Shaping a Minibinder Against an Fe-S Oxidoreductase

A tryptophan in a loop of the target, an Fe-S oxidoreductase, offers a broad ring for a binder to rest against. The same site also presents several tyrosines, a pair of arginines and a group of glutamates. All structures and binding outcomes described here are computed, not measured.

The target sequence is: MDGLMKCEGYPYAFDPKACQNCSGKCCIGESGYIWVTHEEINAIALKLSLSKEAFINNYLLKIRYRFTIKEIAYEGGYGCVFFDMEKKMCRIYDVRPQQCRTFPFWEYFKENIDEVVTECPGIIRL

The starting minibinder, 66 residues long, is: GPSVDEILQQAVRDLRQSGVTVSDDQIEDLRAIIEAARENRGIRLTAASAERRYRRHLRPLMDVLN

This is the structural model for those sequences.
Amino acid sequence: MDGLMKCEGYPYAFDPKACQNCSGKCCIGESGYIWVTHEEINAIALKLSLSKEAFINNYLLKIRYRFTIKEIAYEGGYGCVFFDMEKKMCRIYDVRPQQCRTFPFWEYFKENIDEVVTECPGIIRL
Amino acid sequence: GPSVDEILQQAVRDLRQSGVTVSDDQIEDLRAIIEAARENRGIRLTAASAERRYRRHLRPLMDVLN
Repeated sequence: MDGLMKCEGYPYAFDPKACQNCSGKCCIGESGYIWVTHEEINAIALKLSLSKEAFINNYLLKIRYRFTIKEIAYEGGYGCVFFDMEKKMCRIYDVRPQQCRTFPFWEYFKENIDEVVTECPGIIRL
Repeated sequence: GPSVDEILQQAVRDLRQSGVTVSDDQIEDLRAIIEAARENRGIRLTAASAERRYRRHLRPLMDVLN
């Protein structure tokens, strides 16, 4: 297997080389939620040279006691505020939240393969 | 159309009938998301779309966040 990623229980594999030509599909599309922990907030704020408070106020939405990354309107849908429109990639790739690091292996996609195929060009059905 | 409470009650019933655990805390997370979607876009939400929002955006990630 030429560098394909697999996870037990998932009926597909992921080819990370597909990201080279993806143009950031996982950062754009349907409005959604990218949940972040306090540890992740600290790491991203440090990367951006912002205080934790300034980072939260400018880039996150609080829903009850939980934090999600803000979205912007993009091409008839939505995009993550950290999507770089010029480079078509994430501005904070090296400190991405765990949710983004585990994509495309989310529990939801085990039984909803058509959705992940639409969202990721690197999916290979097994 | 149906109220947020009606949508939520039906969605939670459908989730539980399919074997999905939904805690009181998770119900309130789902309510907050549904209310925001309805207010921002005037979009009519159904119990089925609320169930999908829970399964896709709340259930798997709540285990990580907690």

The tryptophan is target W35, and it touches binder I33, H57, L58 and L61. On the binder's second helix, D25 and D29 form salt bridges with target R64 and R66. On its third helix, R52 and R56 between them pair with target E30, E115 and E119. Each variant mutates the best binder so far, called the incumbent, and replaces it only if predicted to bind better.

The sequence containing N40H is predicted to bind the target far more loosely. Binder N40, in the second helix, has no steady target contact, yet with histidine there the complex cannot be modelled with confidence. The contacts do not explain the loss.

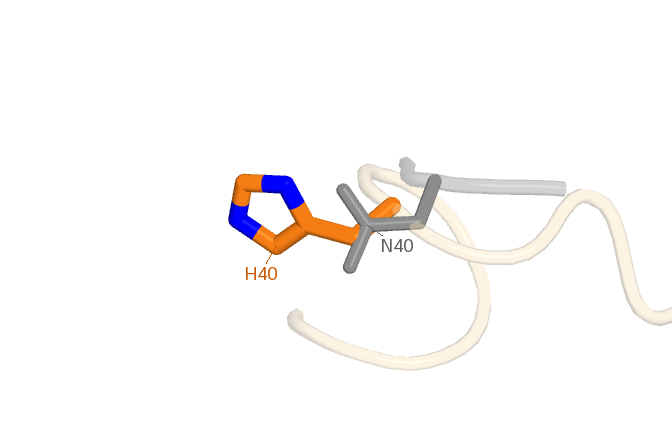
N40H is overlaid on the earlier design's pose, with the old side chain gray and the new one orange; target residues, blue in other close-ups, are too distant to appear. Each close-up shows one of several predicted models, with close polar atoms joined by dashes; some don't hold up in repeat predictions, and the text doesn't count them.

With I33V/R56M, predicted binding deteriorates relative to the incumbent. In the second helix, valine keeps the packing on target Y33 and W35 and adds a backbone hydrogen bond to Y33. In the third, methionine still lies against target Y108 and F109 and also reaches W106, but it cannot form the arginine's salt bridges to E115 and E119. The lost charge is a likely cause, although neither mutation is tested alone.

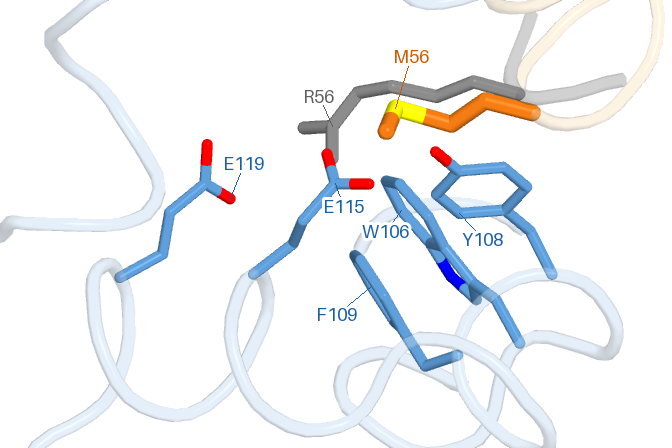
R56M is shown with target W106, Y108, F109, E115 and E119.

Of the incumbent and the R41K/I43L/L61Y variant, the better predicted binder is the incumbent, by a wide margin. Beforehand, binder R41 in the second helix touches target Y78. In the binder's loops, I43 has no steady partner and L61 rests on target W35. The variant has no reliable placement, so the damage cannot be traced to one mutation.

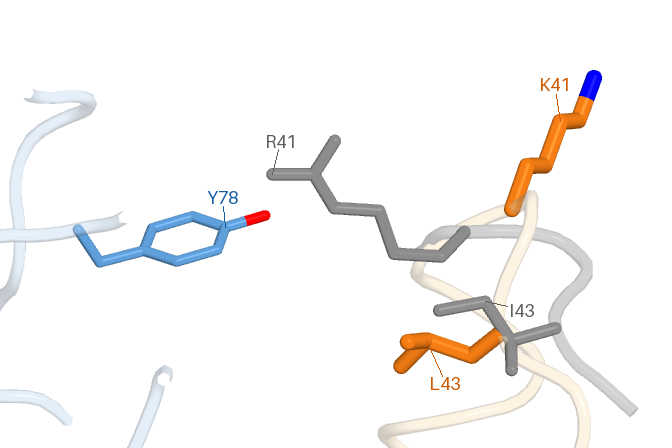
R41K and I43L are overlaid on the earlier design's pose beside target Y78.

The sequence containing L61H is predicted to bind more tightly, and it becomes the incumbent. Leucine touches only target W35, whereas histidine also reaches Q99 and W106. A compact, polar ring plausibly suits a spot bordered by two tryptophans and an amide.

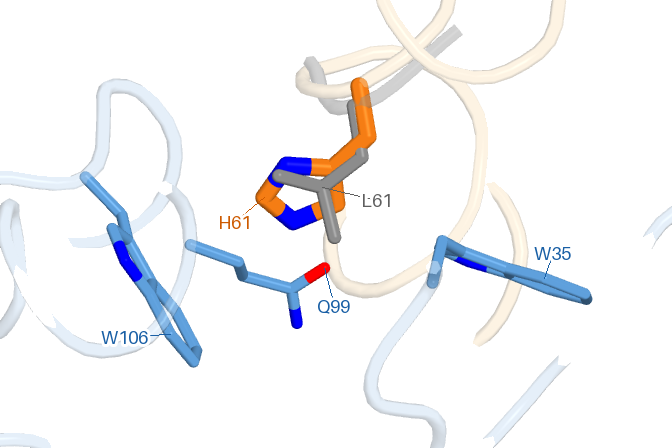
L61H is shown with target W35, Q99 and W106.

With S18R/H61Y/M62L, modelled binding deteriorates sharply. Binder position 18, in the first helix, makes no steady contact before or after. The tyrosine keeps the histidine's neighbours and hydrogen bonds to target W106, the new loop leucine meets target R66, and binder I33 gains a backbone hydrogen bond to target Y33. Against these gains, binder D25 loses its salt bridge to target R66. Added contacts evidently do not guarantee a better prediction.

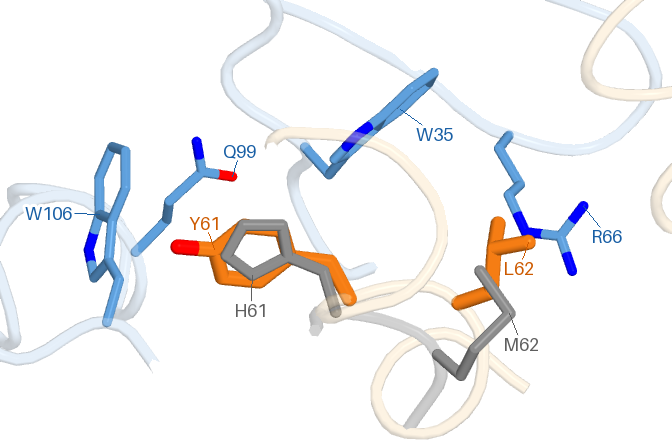
H61Y and M62L are shown with target W35, R66, Q99 and W106.

Between the incumbent and I33L/H57Y/M62L, the better predicted binder is the variant, and all three mutations are carried forward. Binder L33 keeps the packing on target Y33 and W35 and adds a backbone hydrogen bond to Y33. In the third helix, Y57 preserves the histidine's contacts with target G32, Y33 and W35, while also touching and hydrogen bonding to E30. Target R66 is grazed by binder L62, gains a contact with binder L58 and loses its bridge to binder D25. A tyrosine hydroxyl reaching a carboxylate is an attractive explanation, but the credit belongs to the set.

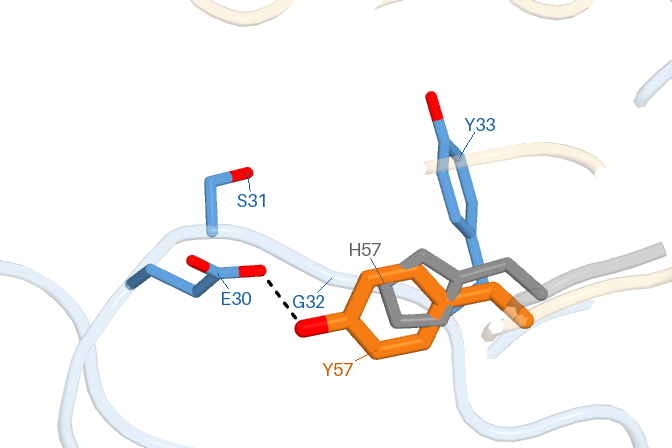
H57Y is shown with target E30, S31, G32 and Y33.

The sequence containing Q10E/R53K is computed to bind more tightly and takes over as incumbent. Binder position 10, in the first helix, has no steady contact in either form. In the third helix, K53 retains the arginine's hydrogen bond to the backbone of target S31 and adds a salt bridge to target E30. Binder Y57 now touches target W106, while binder L58 leaves target R66. The new charge pair may drive the gain, though Q10E could contribute.

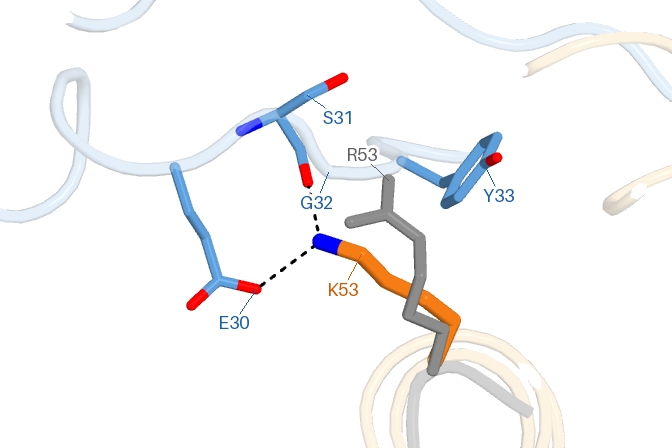
R53K is shown with target E30, S31, G32 and Y33.

With R41K/H61Y, predicted binding deteriorates greatly. In this incumbent, binder R41 hydrogen bonds to target S31 and the G32 backbone, lies against Y33 and forms a salt bridge with E71. Binder H61 sits against target Q99 and W106. Both sets of contacts are put at risk, and no dependable complex emerges.

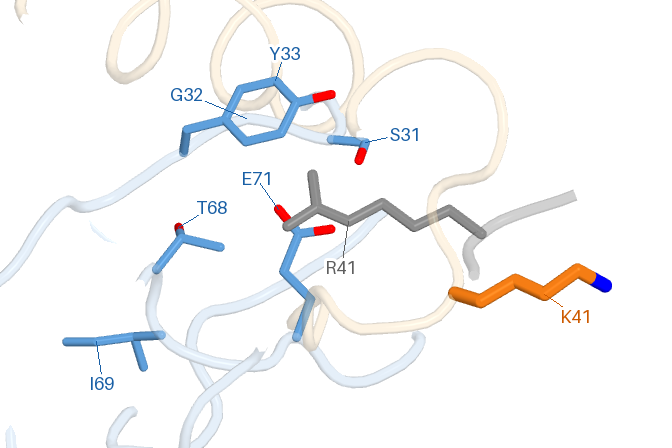
R41K is overlaid on the earlier design's pose with target S31, G32, Y33 and E71.

Of the incumbent and the variant with H61Y alone, the incumbent is by far the better predicted binder. Replacing the histidine that touches target Q99 and W106 is enough to leave the binding mode uncertain. Tyrosine may be too bulky to sit comfortably here, which would fit the poor showing of every variant that carries it.

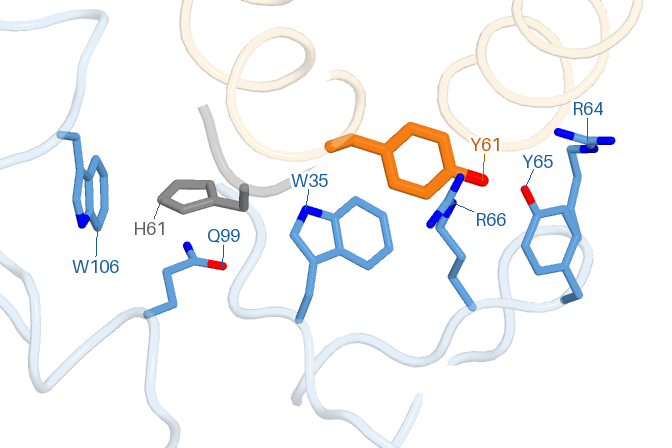
H61Y is overlaid on the earlier design's pose with target W35, R66, Q99 and W106.

The sequence containing I7V/R41K/L58A is expected to bind more loosely. Binder position 7, in the first helix, stays without a steady partner. Lysine keeps the bridge to target E71 and touches Y78 but loses S31, G32 and Y33, perhaps because one amino group cannot span what a guanidinium does. In the third helix, alanine only brushes target W35. Elsewhere, binder L62 settles against target W35 and R66, while binder R52 and L65 lose packing on target Y108 and R66, respectively.

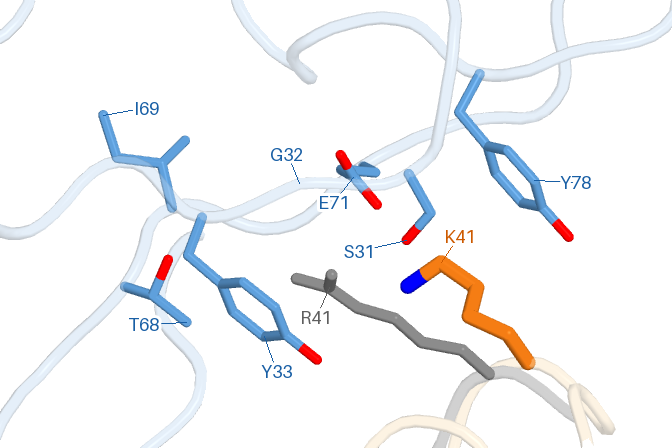
R41K is shown with target S31, G32, Y33, E71 and Y78.

With I43L, computed binding deteriorates steeply. The loop isoleucine rests against target Y78, whereas leucine only grazes Y78 and S31. The two side chains are isomers, so the position of the branch probably matters, either for packing or for the shape of the loop.

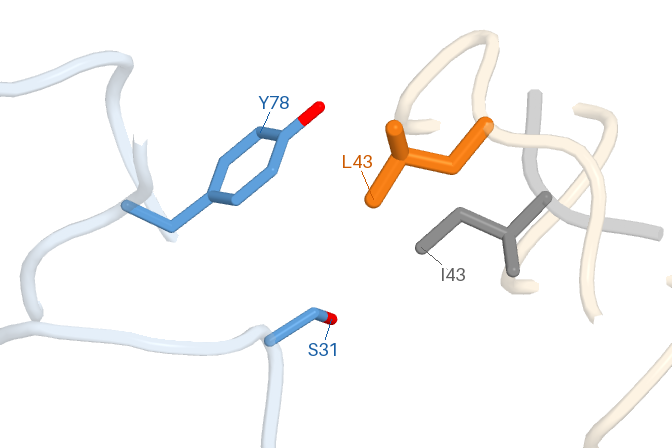
I43L is shown with target S31 and Y78.

Between the incumbent and I43L/L62M, the prediction favors the incumbent. This time the leucine does lie against target Y78, methionine skims target R66 just as its predecessor does, and binder H61 regains target W35. The penalty is smaller than for I43L alone, but these contacts do not show why one remains.

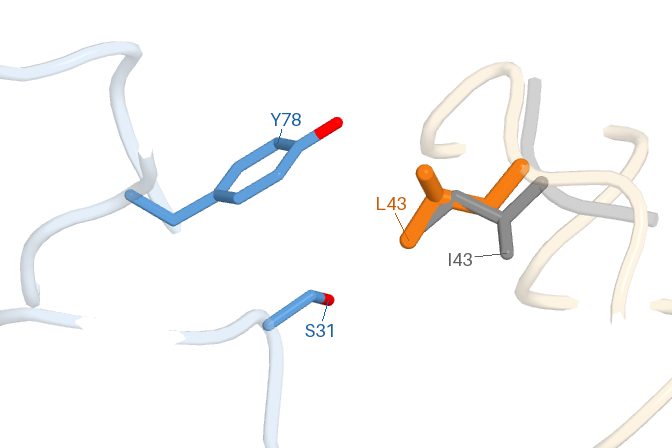
I43L is shown beside target S31 and Y78.

The sequence containing D25E/L33M/L65G is predicted to bind more loosely. Glutamate keeps the salt bridge to target R64 but loses the hydrogen bonds to R64 and Y65. Methionine stays on target Y33, adding a backbone hydrogen bond, but gives up W35 and I63. Glycine, in the binder's tail, loses the leucine's packing on target W35 and R66. Binder E28 and R52 also let go of target R64 and Y108, respectively, although binder H61 gains target W35. Any of these losses could contribute.

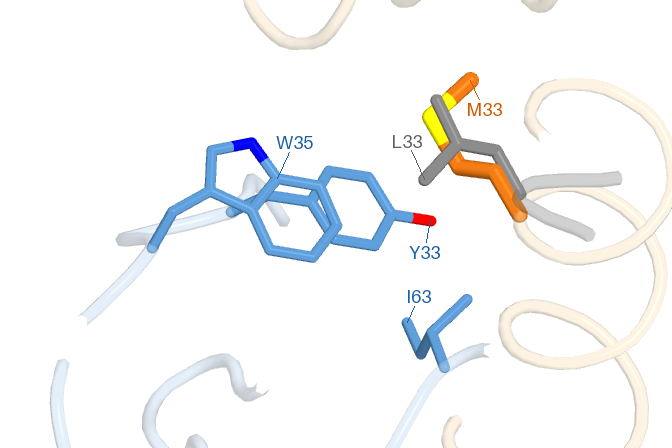
L33M is shown with target Y33, W35 and I63.

With R41A, predicted binding deteriorates severely. Alanine gives up the contacts with target S31, G32, Y33 and E71 and scarcely reaches Y78. Binder Y57 also loses target E30, and binder R52 its packing on target Y108, suggesting that the arginine helps seat other parts of the interface.

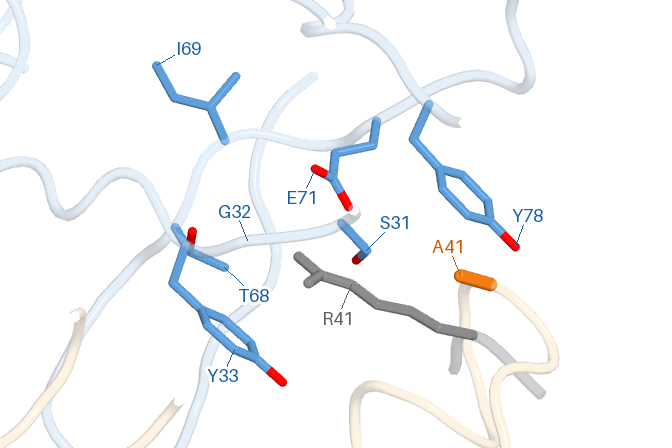
R41A is shown with target S31, G32, Y33, E71 and Y78.

Of the incumbent and the D29K variant, the incumbent is much the better predicted binder. The aspartate bridges target R64 and R66, and with lysine in its place no convincing complex is found. Repulsion between positive charges is the natural inference.

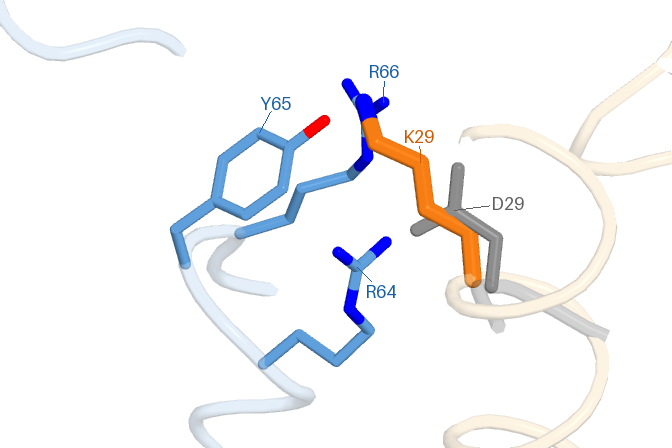
D29K is overlaid on the earlier design's pose with target R64, Y65 and R66.

The sequence containing E28D/R41L/H61L is modelled as binding far more loosely. It shortens a second-helix side chain that touches target R64, removes the arginine that pairs with target E71, and gives up the histidine beside target Q99 and W106. Without a trustworthy bound structure or separate tests, these effects cannot be told apart.

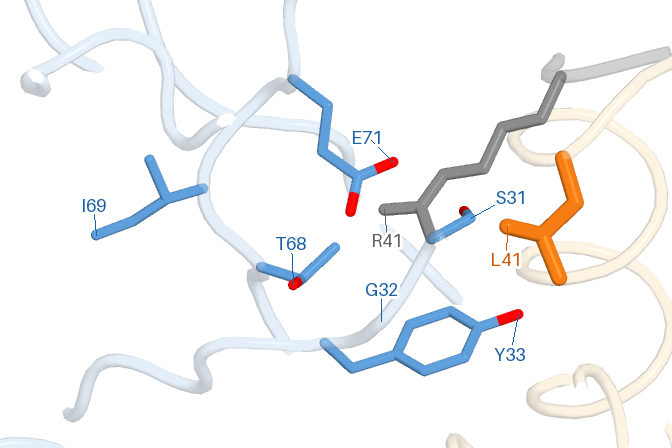
R41L is overlaid on the earlier design's pose with target S31, G32, Y33 and E71.

The best design overall carries Q10E/I33L/R53K/H57Y/L61H/M62L. It is predicted to bind far better than the starting design, and its interface is modelled with confidence.

Its sequence is: GPSVDEILQEAVRDLRQSGVTVSDDQIEDLRALIEAARENRGIRLTAASAERKYRRYLRPHLDVLN

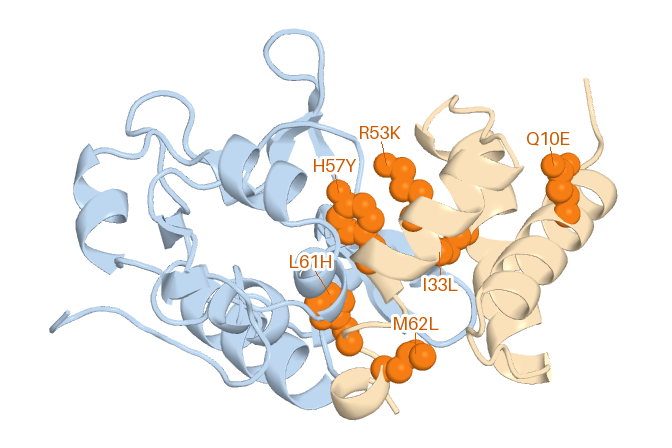
The final complex is shown with the target pale blue, the binder pale orange and the side chains that differ from the start as orange spheres.

The predictions favor a binder that matches each charged patch of this target. Aspartates at binder positions 25 and 29 face the basic pair, target R64 and R66, while binder R52, K53 and R56 face target E30, E115 and E119. Arginine at binder position 41 combines a salt bridge to target E71 with hydrogen bonds to target S31 and G32.

Around the target's aromatic residues, the predictions favor particular shapes: leucines at binder positions 33, 58 and 65 against target W35, tyrosine at 57 reaching target E30, histidine at 61 beside target Q99 and W106, and isoleucine at 43 against target Y78. Single mutations argue most clearly against lysine at binder position 29, histidine at 40, alanine at 41, leucine at 43 and tyrosine at 61. Combined mutations suggest, less firmly, keeping the charge at 56 and the nonpolar bulk at 58 and 65.